# Covering an Aromatic Patch Ringed by Charge

How does a small helical protein hold a surface that is greasy in the middle and charged around the edges? That is the problem posed by this face of fructose-1,6-bisphosphatase from Chromobacterium, of which the chain below may be a single domain. Phe6, Trp33, Ile35, Ile121 and Phe127 offer hydrophobic surface. Around them lie positive Arg11, Arg92 and Arg117 and negative Asp37, Glu131 and Glu154. A binder has to cover the first group without leaving the second poorly matched.

The target sequence: MTSAGFDTRCRHAHSVEEFSYLWDGSEEGWVLWRIRDDRSQISLNFDTAGPSISQIKILKKIIPAYQALSASELLKTLRGKSCLEFEELSGREAKVIADKLKQAGMQCIEKVSRQIRYGFIKNGSMFLTVENDLLHQAVVERAIKECMPMHDMES

The binder is a 78-residue minibinder that meets the target with its first and third helices. The starting sequence, our first baseline: SKKYVKEMLLNSIDNLLKVIKESGIDSDEVKELKSILESRKEELENHDADSSELIENLDIAMDIAAKLQRIIKAHEEQ

A model of the two together, with the target as the first chain:
Amino acid sequence: MTSAGFDTRCRHAHSVEEFSYLWDGSEEGWVLWRIRDDRSQISLNFDTAGPSISQIKILKKIIPAYQALSASELLKTLRGKSCLEFEELSGREAKVIADKLKQAGMQCIEKVSRQIRYGFIKNGSMFLTVENDLLHQAVVERAIKECMPMHDMES
Amino acid sequence: SKKYVKEMLLNSIDNLLKVIKESGIDSDEVKELKSILESRKEELENHDADSSELIENLDIAMDIAAKLQRIIKAHEEQ
Repeated sequence: MTSAGFDTRCRHAHSVEEFSYLWDGSEEGWVLWRIRDDRSQISLNFDTAGPSISQIKILKKIIPAYQALSASELLKTLRGKSCLEFEELSGREAKVIADKLKQAGMQCIEKVSRQIRYGFIKNGSMFLTVENDLLHQAVVERAIKECMPMHDMES
Repeated sequence: SKKYVKEMLLNSIDNLLKVIKESGIDSDEVKELKSILESRKEELENHDADSSELIENLDIAMDIAAKLQRIIKAHEEQ
């Protein structure tokens, strides 16, 4: 088997049938977790071909990833861009950041999407990670068809 | 219930911290993952998390579990 933290059987798995232990009753305690939450993508519009010096200062103050860059480095990175799109964040994180940016006078748009993710957990503590996304999806689909116990979480 | 999910998360974080300890790997990446897990554990123990916060912590734990699996696999293949 493996350490207490995760199941290593998936290291070399190539087929859904190698995961039959999740639903066939041979191992108790496996639960399929279905997680439904909102994710948000924040976009900033600059009226020109990039942010002003004052906008750079605001970004460095509010956006942690930009704090390590000098103002000149950040300006060089953003020069020529009329729009800046951030990576998706949780809806909670995105709202905090968007509110701060809007209060500082930035043109800020939030795009919210509902996302569904799945995970397998044994006895409330051992994770199964399937690195191949197509295989993961297939295992999830099969687990649902086999009526594996499921726990729903949503925000 | 939120209490059940919180207990599950705390147990999961403890198990991941144990995995890190037993691995013997002391790279900067593993140290960062350990620091994140310890921070999330402390926050969960000292705060009544709402559902959004619990989901965020579950996502973090699952992401760290995946990263640790890859790191340990690579270390064993050396």

Structures and outcomes alike are calculated, not measured at the bench, and whether any of these designs really binds is unknown. Each step edits the baseline, which changes only when a variant is predicted to do better.

## The surface around Phe127

Is predicted binding gained or reduced with Met62Lys, an edit in helix 3? Neither; it is about unchanged, and the baseline stays. Met62 lies against the target's Phe127, and so does Lys62. Perhaps the carbon chain of lysine covers the ring well enough to stand in for methionine.

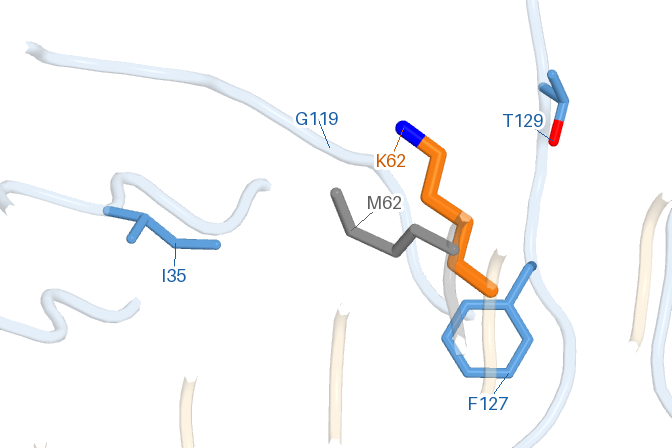
Close-up of Met62Lys, with the old side chain gray, the new one orange, and the target's Ile35, Gly119, Phe127 and Thr129 blue. The close-ups each come from a single predicted structure, whose polar contacts are dashed; a bond that most other predictions lack is treated as absent in the text.

I'm curious whether you think Glu22Asp, Leu58Val, Ala61Leu and Ala65Gly together leave the target bound more firmly than the baseline does. No, less firmly, by prediction, so the baseline stays. Leu58 touches the target's Ile35 and Phe127; Val58 keeps only a faint contact with Ile35. Leu61 still meets Phe127, as Ala61 does, but Gly65 loses the contact Ala65 makes there. Residue 22 has no steady contact either way. Lost hydrophobic cover is a likely reason, though the step cannot say which edit matters.

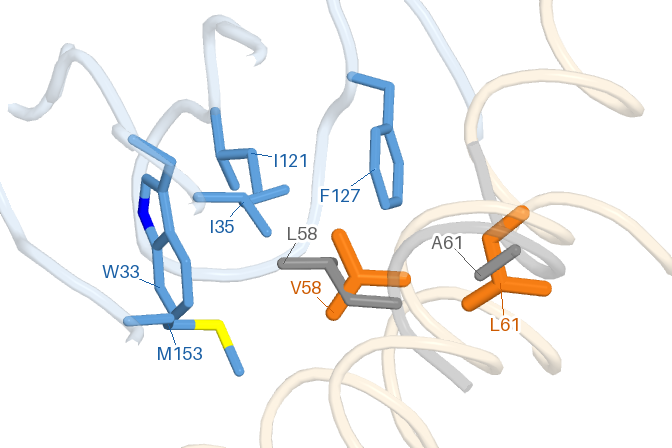
Close-up of Leu58Val and Ala61Leu, with the target's Trp33, Ile35, Ile121, Phe127 and Met153.

Is Leu16Ile, in helix 1, deleterious to binding of the target? Yes, the prediction is deleterious, and the baseline stays. Both side chains touch the target's Phe127, but the binder's Ile72 loses its contact with Phe6. The two residues are equally greasy, so the branched shape of isoleucine may simply fit less well here.

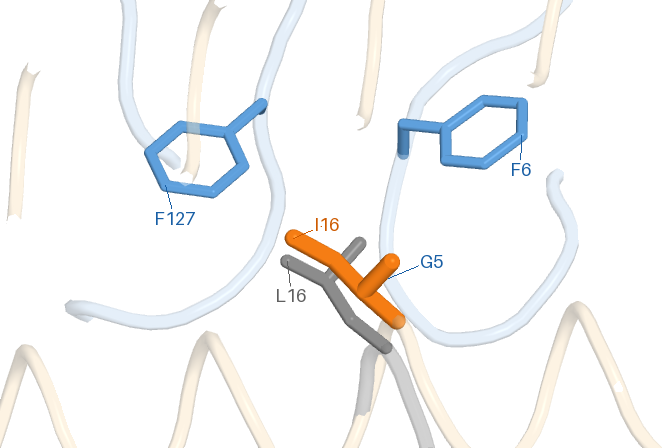
Close-up of Leu16Ile, with the target's Gly5, Phe6 and Phe127.

## The start of helix 3 and the polar rim

How would you classify the effect of Ser51Gly on predicted binding: increased, decreased or unchanged? Increased, and this variant becomes the new baseline. Ser51 sits early in helix 3, only lightly in touch with the target's Glu154. Gly51 is just as light there and adds a faint contact with Ser155, while the binder's Leu58 gains one with Met153. These are small changes, and they do not fully explain the gain.

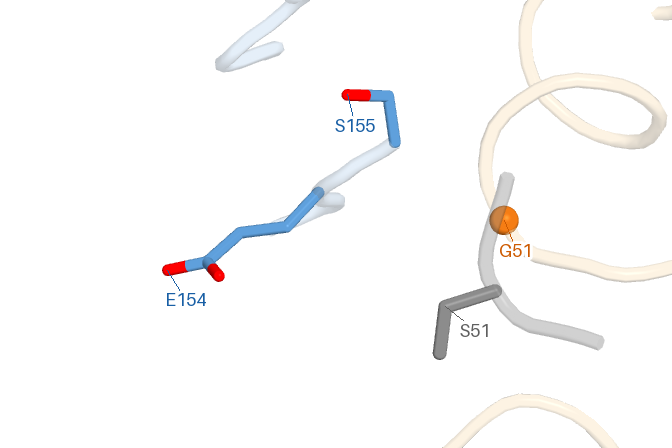
Close-up of Ser51Gly, with the target's Glu154 and Ser155.

Pick the right word for the predicted binding of a variant carrying Asn15His, Lys18His, Ser52Asn and Ile72Pro: stronger or weaker? Weaker, and the baseline stays. Asn15 hydrogen-bonds to the target's Ser125 and touches Ala4; His15 keeps only contact with Ser125. Residue 18 has no steady contact before or after, and residue 52 stays at the margin. Ile72 has a slight contact with Phe6 that Pro72 lacks. Proline generally disrupts a helix, which may contribute, but the four edits are not separated.

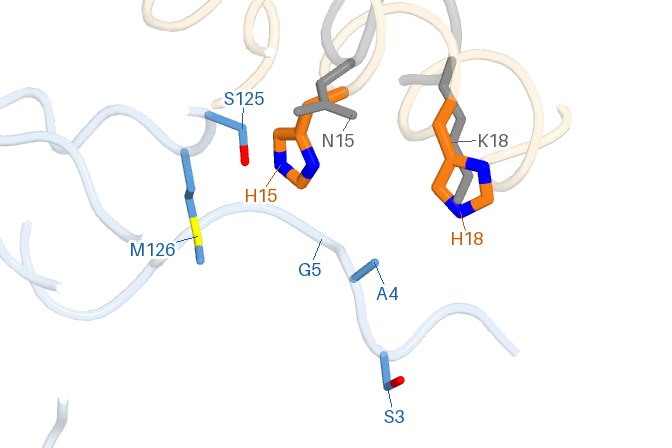
Close-up of Asn15His and Lys18His, with the target's Ser3, Ala4, Gly5, Ser125 and Met126.

Is predicted binding gained or reduced with Leu16Gly, Glu22Arg and Asp59Gln together? Reduced, by a large margin, so the baseline stays. In the baseline, Leu16 rests on the target's Gly5, and Asp59 forms a salt bridge with Arg117 despite having Asp37 nearby. The variant's placement on the target is too uncertain to compare contacts. Glycine removes a greasy side chain and neutral glutamine cannot form a salt bridge, so either loss could matter.

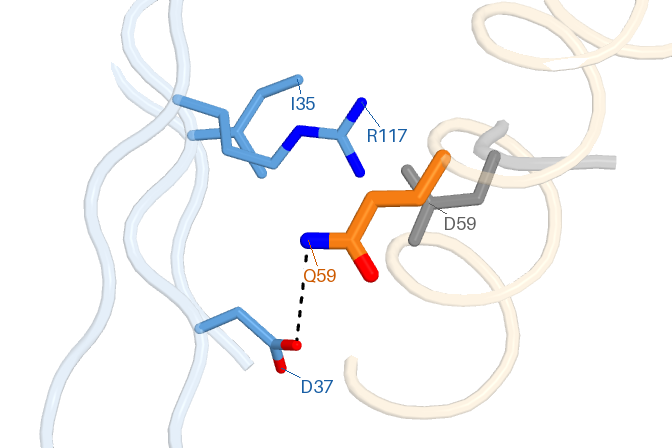
Close-up of Asp59Gln, with the target's Ile35, Asp37 and Arg117.

## Across the central strands

Would you expect Ser12Gly, Val19Thr, Met62Phe and Ala66Arg to leave the target bound more firmly than the baseline does? Yes, more firmly, by prediction, and the four edits together make the new baseline. Phe62 reaches the target's Gly119 and Ile121 as well as Phe127, the only one of the three that Met62 touches. Arg66 contacts Thr129 and Glu131, where Ala66 barely meets Thr129. Thr19 exchanges contact with Ala4 for a hydrogen bond to the backbone of Gly5, and Gly12 is left with faint contacts. Broader aromatic cover and a positive charge near Glu131 are plausible reasons, but no single edit earns the credit.

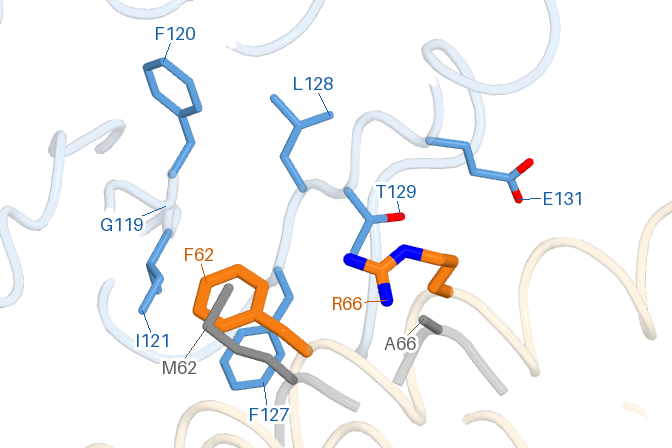
Close-up of Met62Phe and Ala66Arg, with the target's Gly119, Phe120, Ile121, Phe127, Leu128, Thr129 and Glu131.

Is Gly51Ser, which restores the original serine, deleterious to binding now? No, it is predicted to be neutral, and the baseline keeps Gly51. Both residues only graze the target's Met153, Glu154 and Ser155. The earlier preference for glycine does not show in this background, and the contacts do not say why.

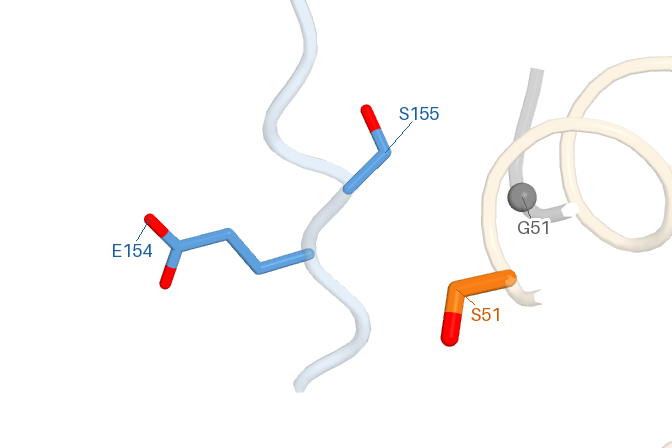
Close-up of Gly51Ser, with the target's Glu154 and Ser155.

Classify the effect of Val5Trp, Met8Val, Asn15Ile and Gln69Ser, made together, on predicted binding: increased, decreased or unchanged? About unchanged, so the baseline stays. Trp5 keeps Val5's contacts with the target's Trp33 and Met153 and adds Asp152 and Glu154. Val8 holds the same neighbors as Met8. Ile15 gives up hydrogen bonds to Ser125 but touches Gly5, and Ser69 gains hydrogen bonds to Arg11 while keeping Phe6. Gains and losses may offset one another, though the step cannot prove it.

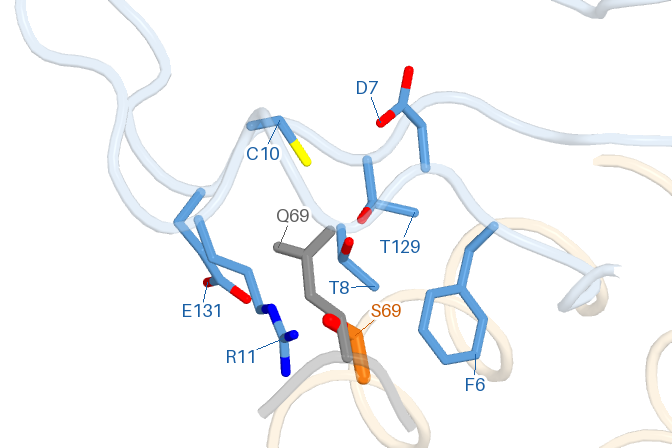
Close-up of Gln69Ser, with the target's Phe6, Asp7, Thr8, Cys10, Arg11, Thr129 and Glu131.

## Phe6 at one end, Trp33 at the other

Stronger or weaker: which word suits the predicted binding of the Leu68Val variant? Weaker, by a large margin, and the baseline stays. Leu68 touches the target's Phe6, whereas Val68 has no steady contact at all. Valine is shorter, so it probably fails to cover that ring. The binder's Tyr4 also loses contact with His151.

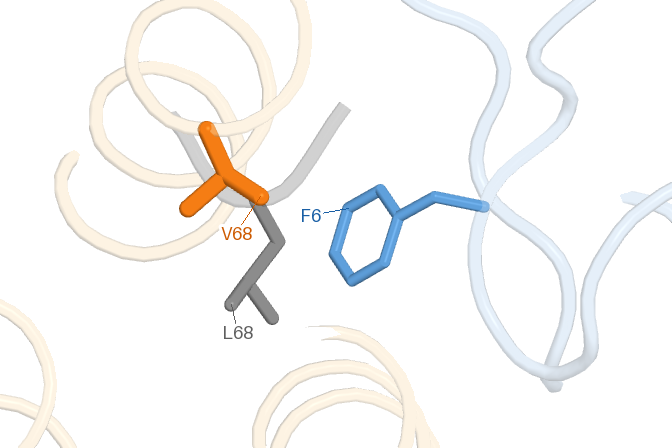
Close-up of Leu68Val, with the target's Phe6.

Is predicted binding gained or reduced with Tyr4Arg, Asn15Asp, Asp59Tyr and Lys73Val? Reduced, again by a large margin, and the baseline stays. Tyr4 touches the target's Trp33 and His151; Arg4 touches nothing steadily. Tyr59 contacts Ile35 and Arg117 but gives up the salt bridge to Arg117. Asp15 keeps a hydrogen bond to Ser125, and Val73 keeps Arg11 but loses His12. The lost aromatic contact and the lost salt bridge are both reasonable suspects, not separated here.

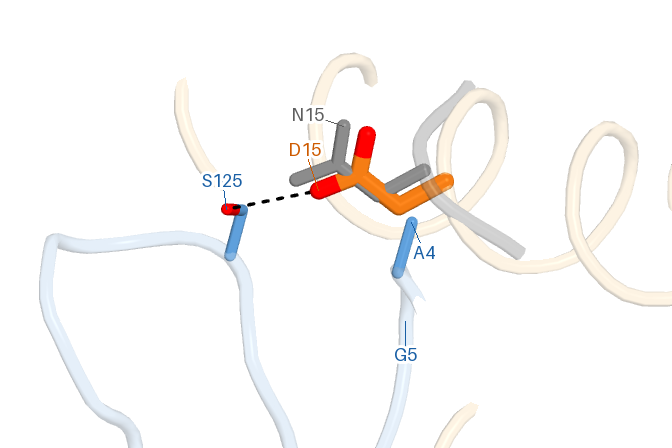
Close-up of Asn15Asp, with the target's Ala4, Gly5 and Ser125.

Do Tyr4Phe, Leu58Lys and Leu68Gln together leave the target bound more firmly than the baseline does? No, far less firmly, by prediction, and the baseline stays. The variant has no reliable placement, so only the old contacts can be described: Tyr4 on the target's Trp33 and His151, Leu58 on Ile35, and Leu68 on Phe6. Putting charged or polar side chains where two leucines cover greasy surface is a likely cause, though the edits came as a group.

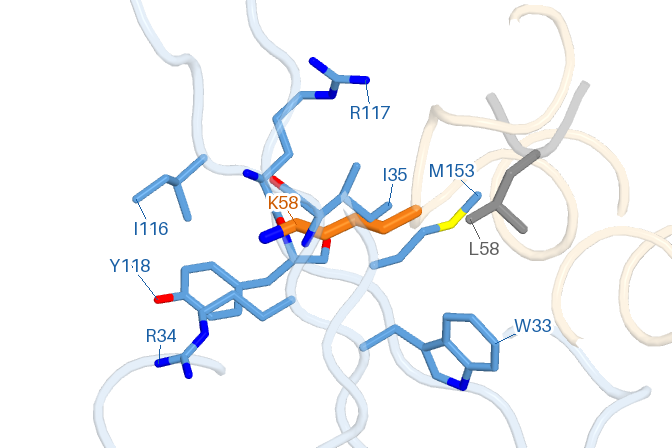
Close-up of Leu58Lys, with the variant laid onto the earlier design's pose and the target's Trp33, Arg34, Ile35, Ile116, Arg117, Tyr118 and Met153.

## From Ser125 to His151

Is Asn15Ser deleterious to binding of the target? No, it is predicted to be about neutral, and the baseline stays. Asn15 hydrogen-bonds to the target's Ser125, including its backbone; Ser15 merely touches that residue. The hydrogen bonds therefore appear to add little overall.

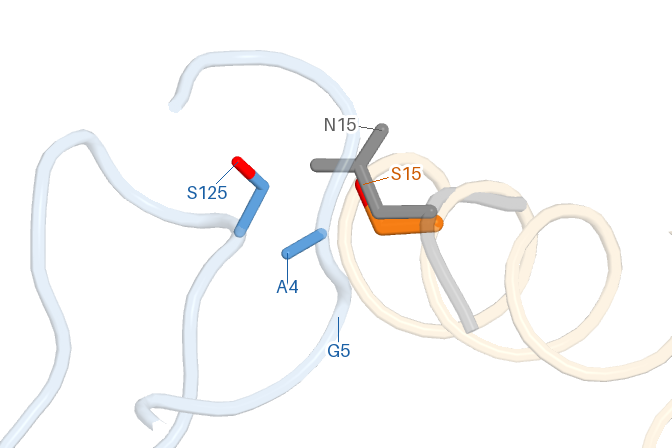
Close-up of Asn15Ser, with the target's Ala4, Gly5 and Ser125.

How should we classify the effect of Phe62His on predicted binding? Decreased, by a large margin, so Phe62 stays in the baseline. His62 keeps the target's Phe127 and gains a hydrogen bond to Thr129, but it loses Gly119 and Ile121. Histidine is also aromatic, but it is smaller and more polar, which probably suits this greasy surface less well.

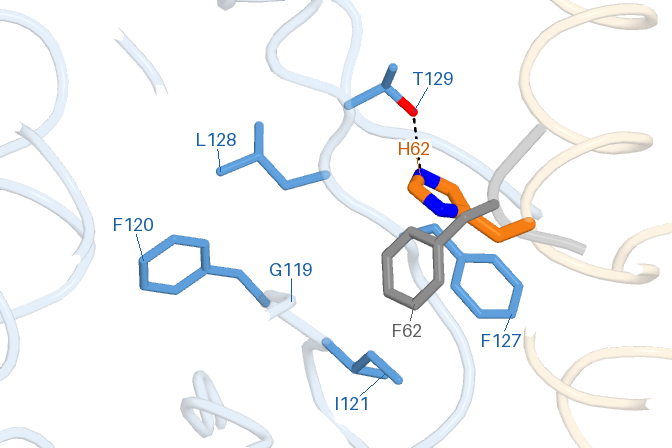
Close-up of Phe62His, with the target's Gly119, Phe120, Ile121, Phe127, Leu128 and Thr129.

Which word fits the predicted binding of the variant with Val5Asp, Asn57His and Lys73Ala: stronger or weaker? Stronger, and all three edits enter the new baseline. Asp5 keeps Val5's contacts with the target's Trp33 and Met153 and adds a hydrogen bond to His151. Ala73 still touches Arg11, though Lys73's contact and hydrogen bond with His12 are gone. Residue 57 has no steady contact either way. The new bond at His151 may help, but the edits are not tested apart.

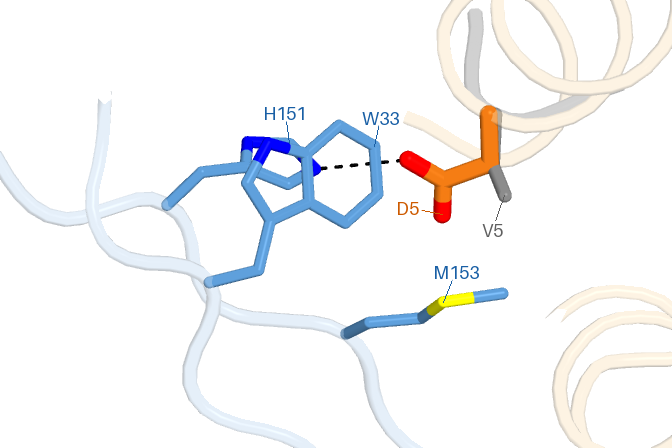
Close-up of Val5Asp, with the target's Trp33, His151 and Met153.

## The Trp33 edge and the outer strand

Is predicted binding gained or reduced with Tyr4Phe alone? Neither; it is about unchanged, and the baseline keeps Tyr4. Both rings touch the target's Trp33 and His151. The aromatic ring, rather than the hydroxyl, seems to do the work.

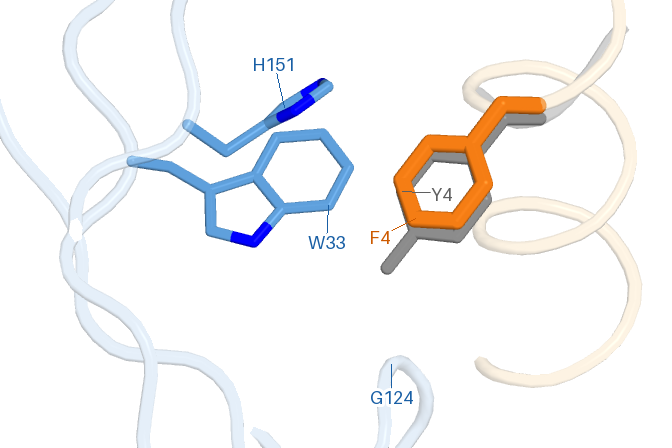
Close-up of Tyr4Phe, with the target's Trp33, Gly124 and His151.

Do Asn11Asp, Ile55Gly and Ala61Phe leave the target bound more firmly than the baseline does? No, far less firmly, by prediction, and the baseline stays. Ile55 touches the target's Ile35, Asp37, Met153, Glu154 and Ser155, while Ala61 sits on Phe127 and Asn11 is marginal. The variant cannot be placed with confidence. Glycine strips away Ile55's side chain, a plausible cause, but the much larger Phe61 could also contribute.

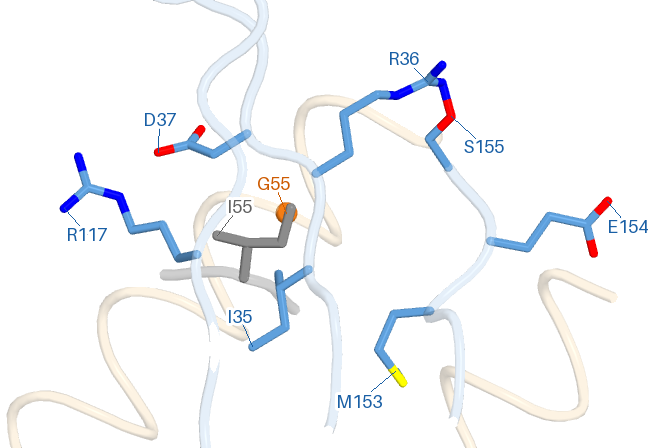
Close-up of Ile55Gly, with the target's Ile35, Arg36, Asp37, Arg117, Met153, Glu154 and Ser155.

Is the combination of Tyr4Phe, Asp50Thr and Ser52Ala deleterious to binding? No, it is predicted to be about neutral, and the baseline stays. Phe4 again keeps the target's Trp33 and His151. Thr50, in the loop before helix 3, gives up Asp50's salt bridge with Arg92, and Ala52 remains marginal. Thr19 gains a hydrogen bond to Ser3, which may offset some of that loss.

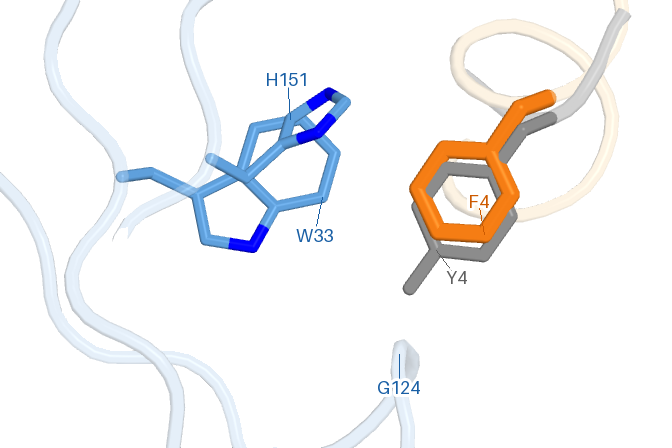
Close-up of Tyr4Phe, with the target's Trp33, Gly124 and His151.

## The whole interface

The overall best is the design that took in Val5Asp, Asn57His and Lys73Ala, on top of the edits already carried at positions 12, 19, 51, 62 and 66. It is predicted to bind far better than the starting design.

The final sequence: SKKYDKEMLLNGIDNLLKTIKESGIDSDEVKELKSILESRKEELENHDADGSELIEHLDIAFDIARKLQRIIAAHEEQ

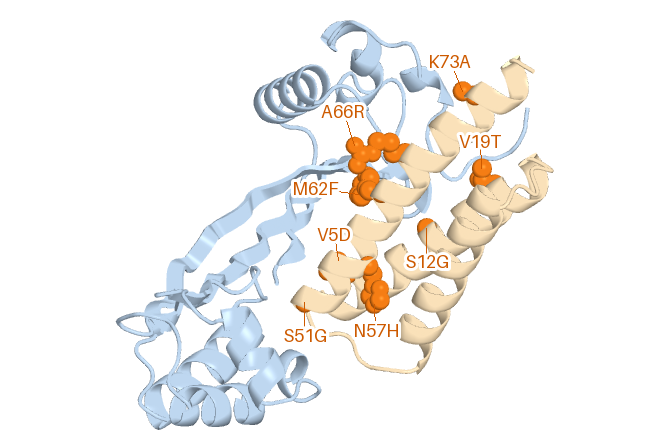
The whole final complex, with the target pale blue, the binder pale orange, and the side chains that differ from the start shown as orange spheres.

What does this target want from a binder? The predictions favor greasy side chains of the right shape over its hydrophobic surface. The clearest cases are binder positions tested alone: leucine at 68 against the target's Phe6, leucine rather than isoleucine at 16 near Phe127, and phenylalanine rather than histidine at 62 across Gly119, Ile121 and Phe127. Position 4 wants an aromatic ring on Trp33 and His151, with or without the hydroxyl.

Other preferences are less certain because the edits came in groups. Isoleucine at 55, leucine at 58 and small alanines at 61 and 65 look worth keeping. So does Asp59, which pairs with Arg117: both variants that replace it fare far worse, but never with that edit alone. Arg66 near Glu131 and Asp5 near His151 arrive in improved groups, so they are promising rather than proven.

Some places are forgiving. Serine serves about as well as asparagine at 15, and position 51 favors glycine in one background but not in another. What the predictions advise against is trimming or polarizing the side chains that cover Phe6, Ile35 and Phe127. Proline at 72 also looks risky, though that edit was never tried alone.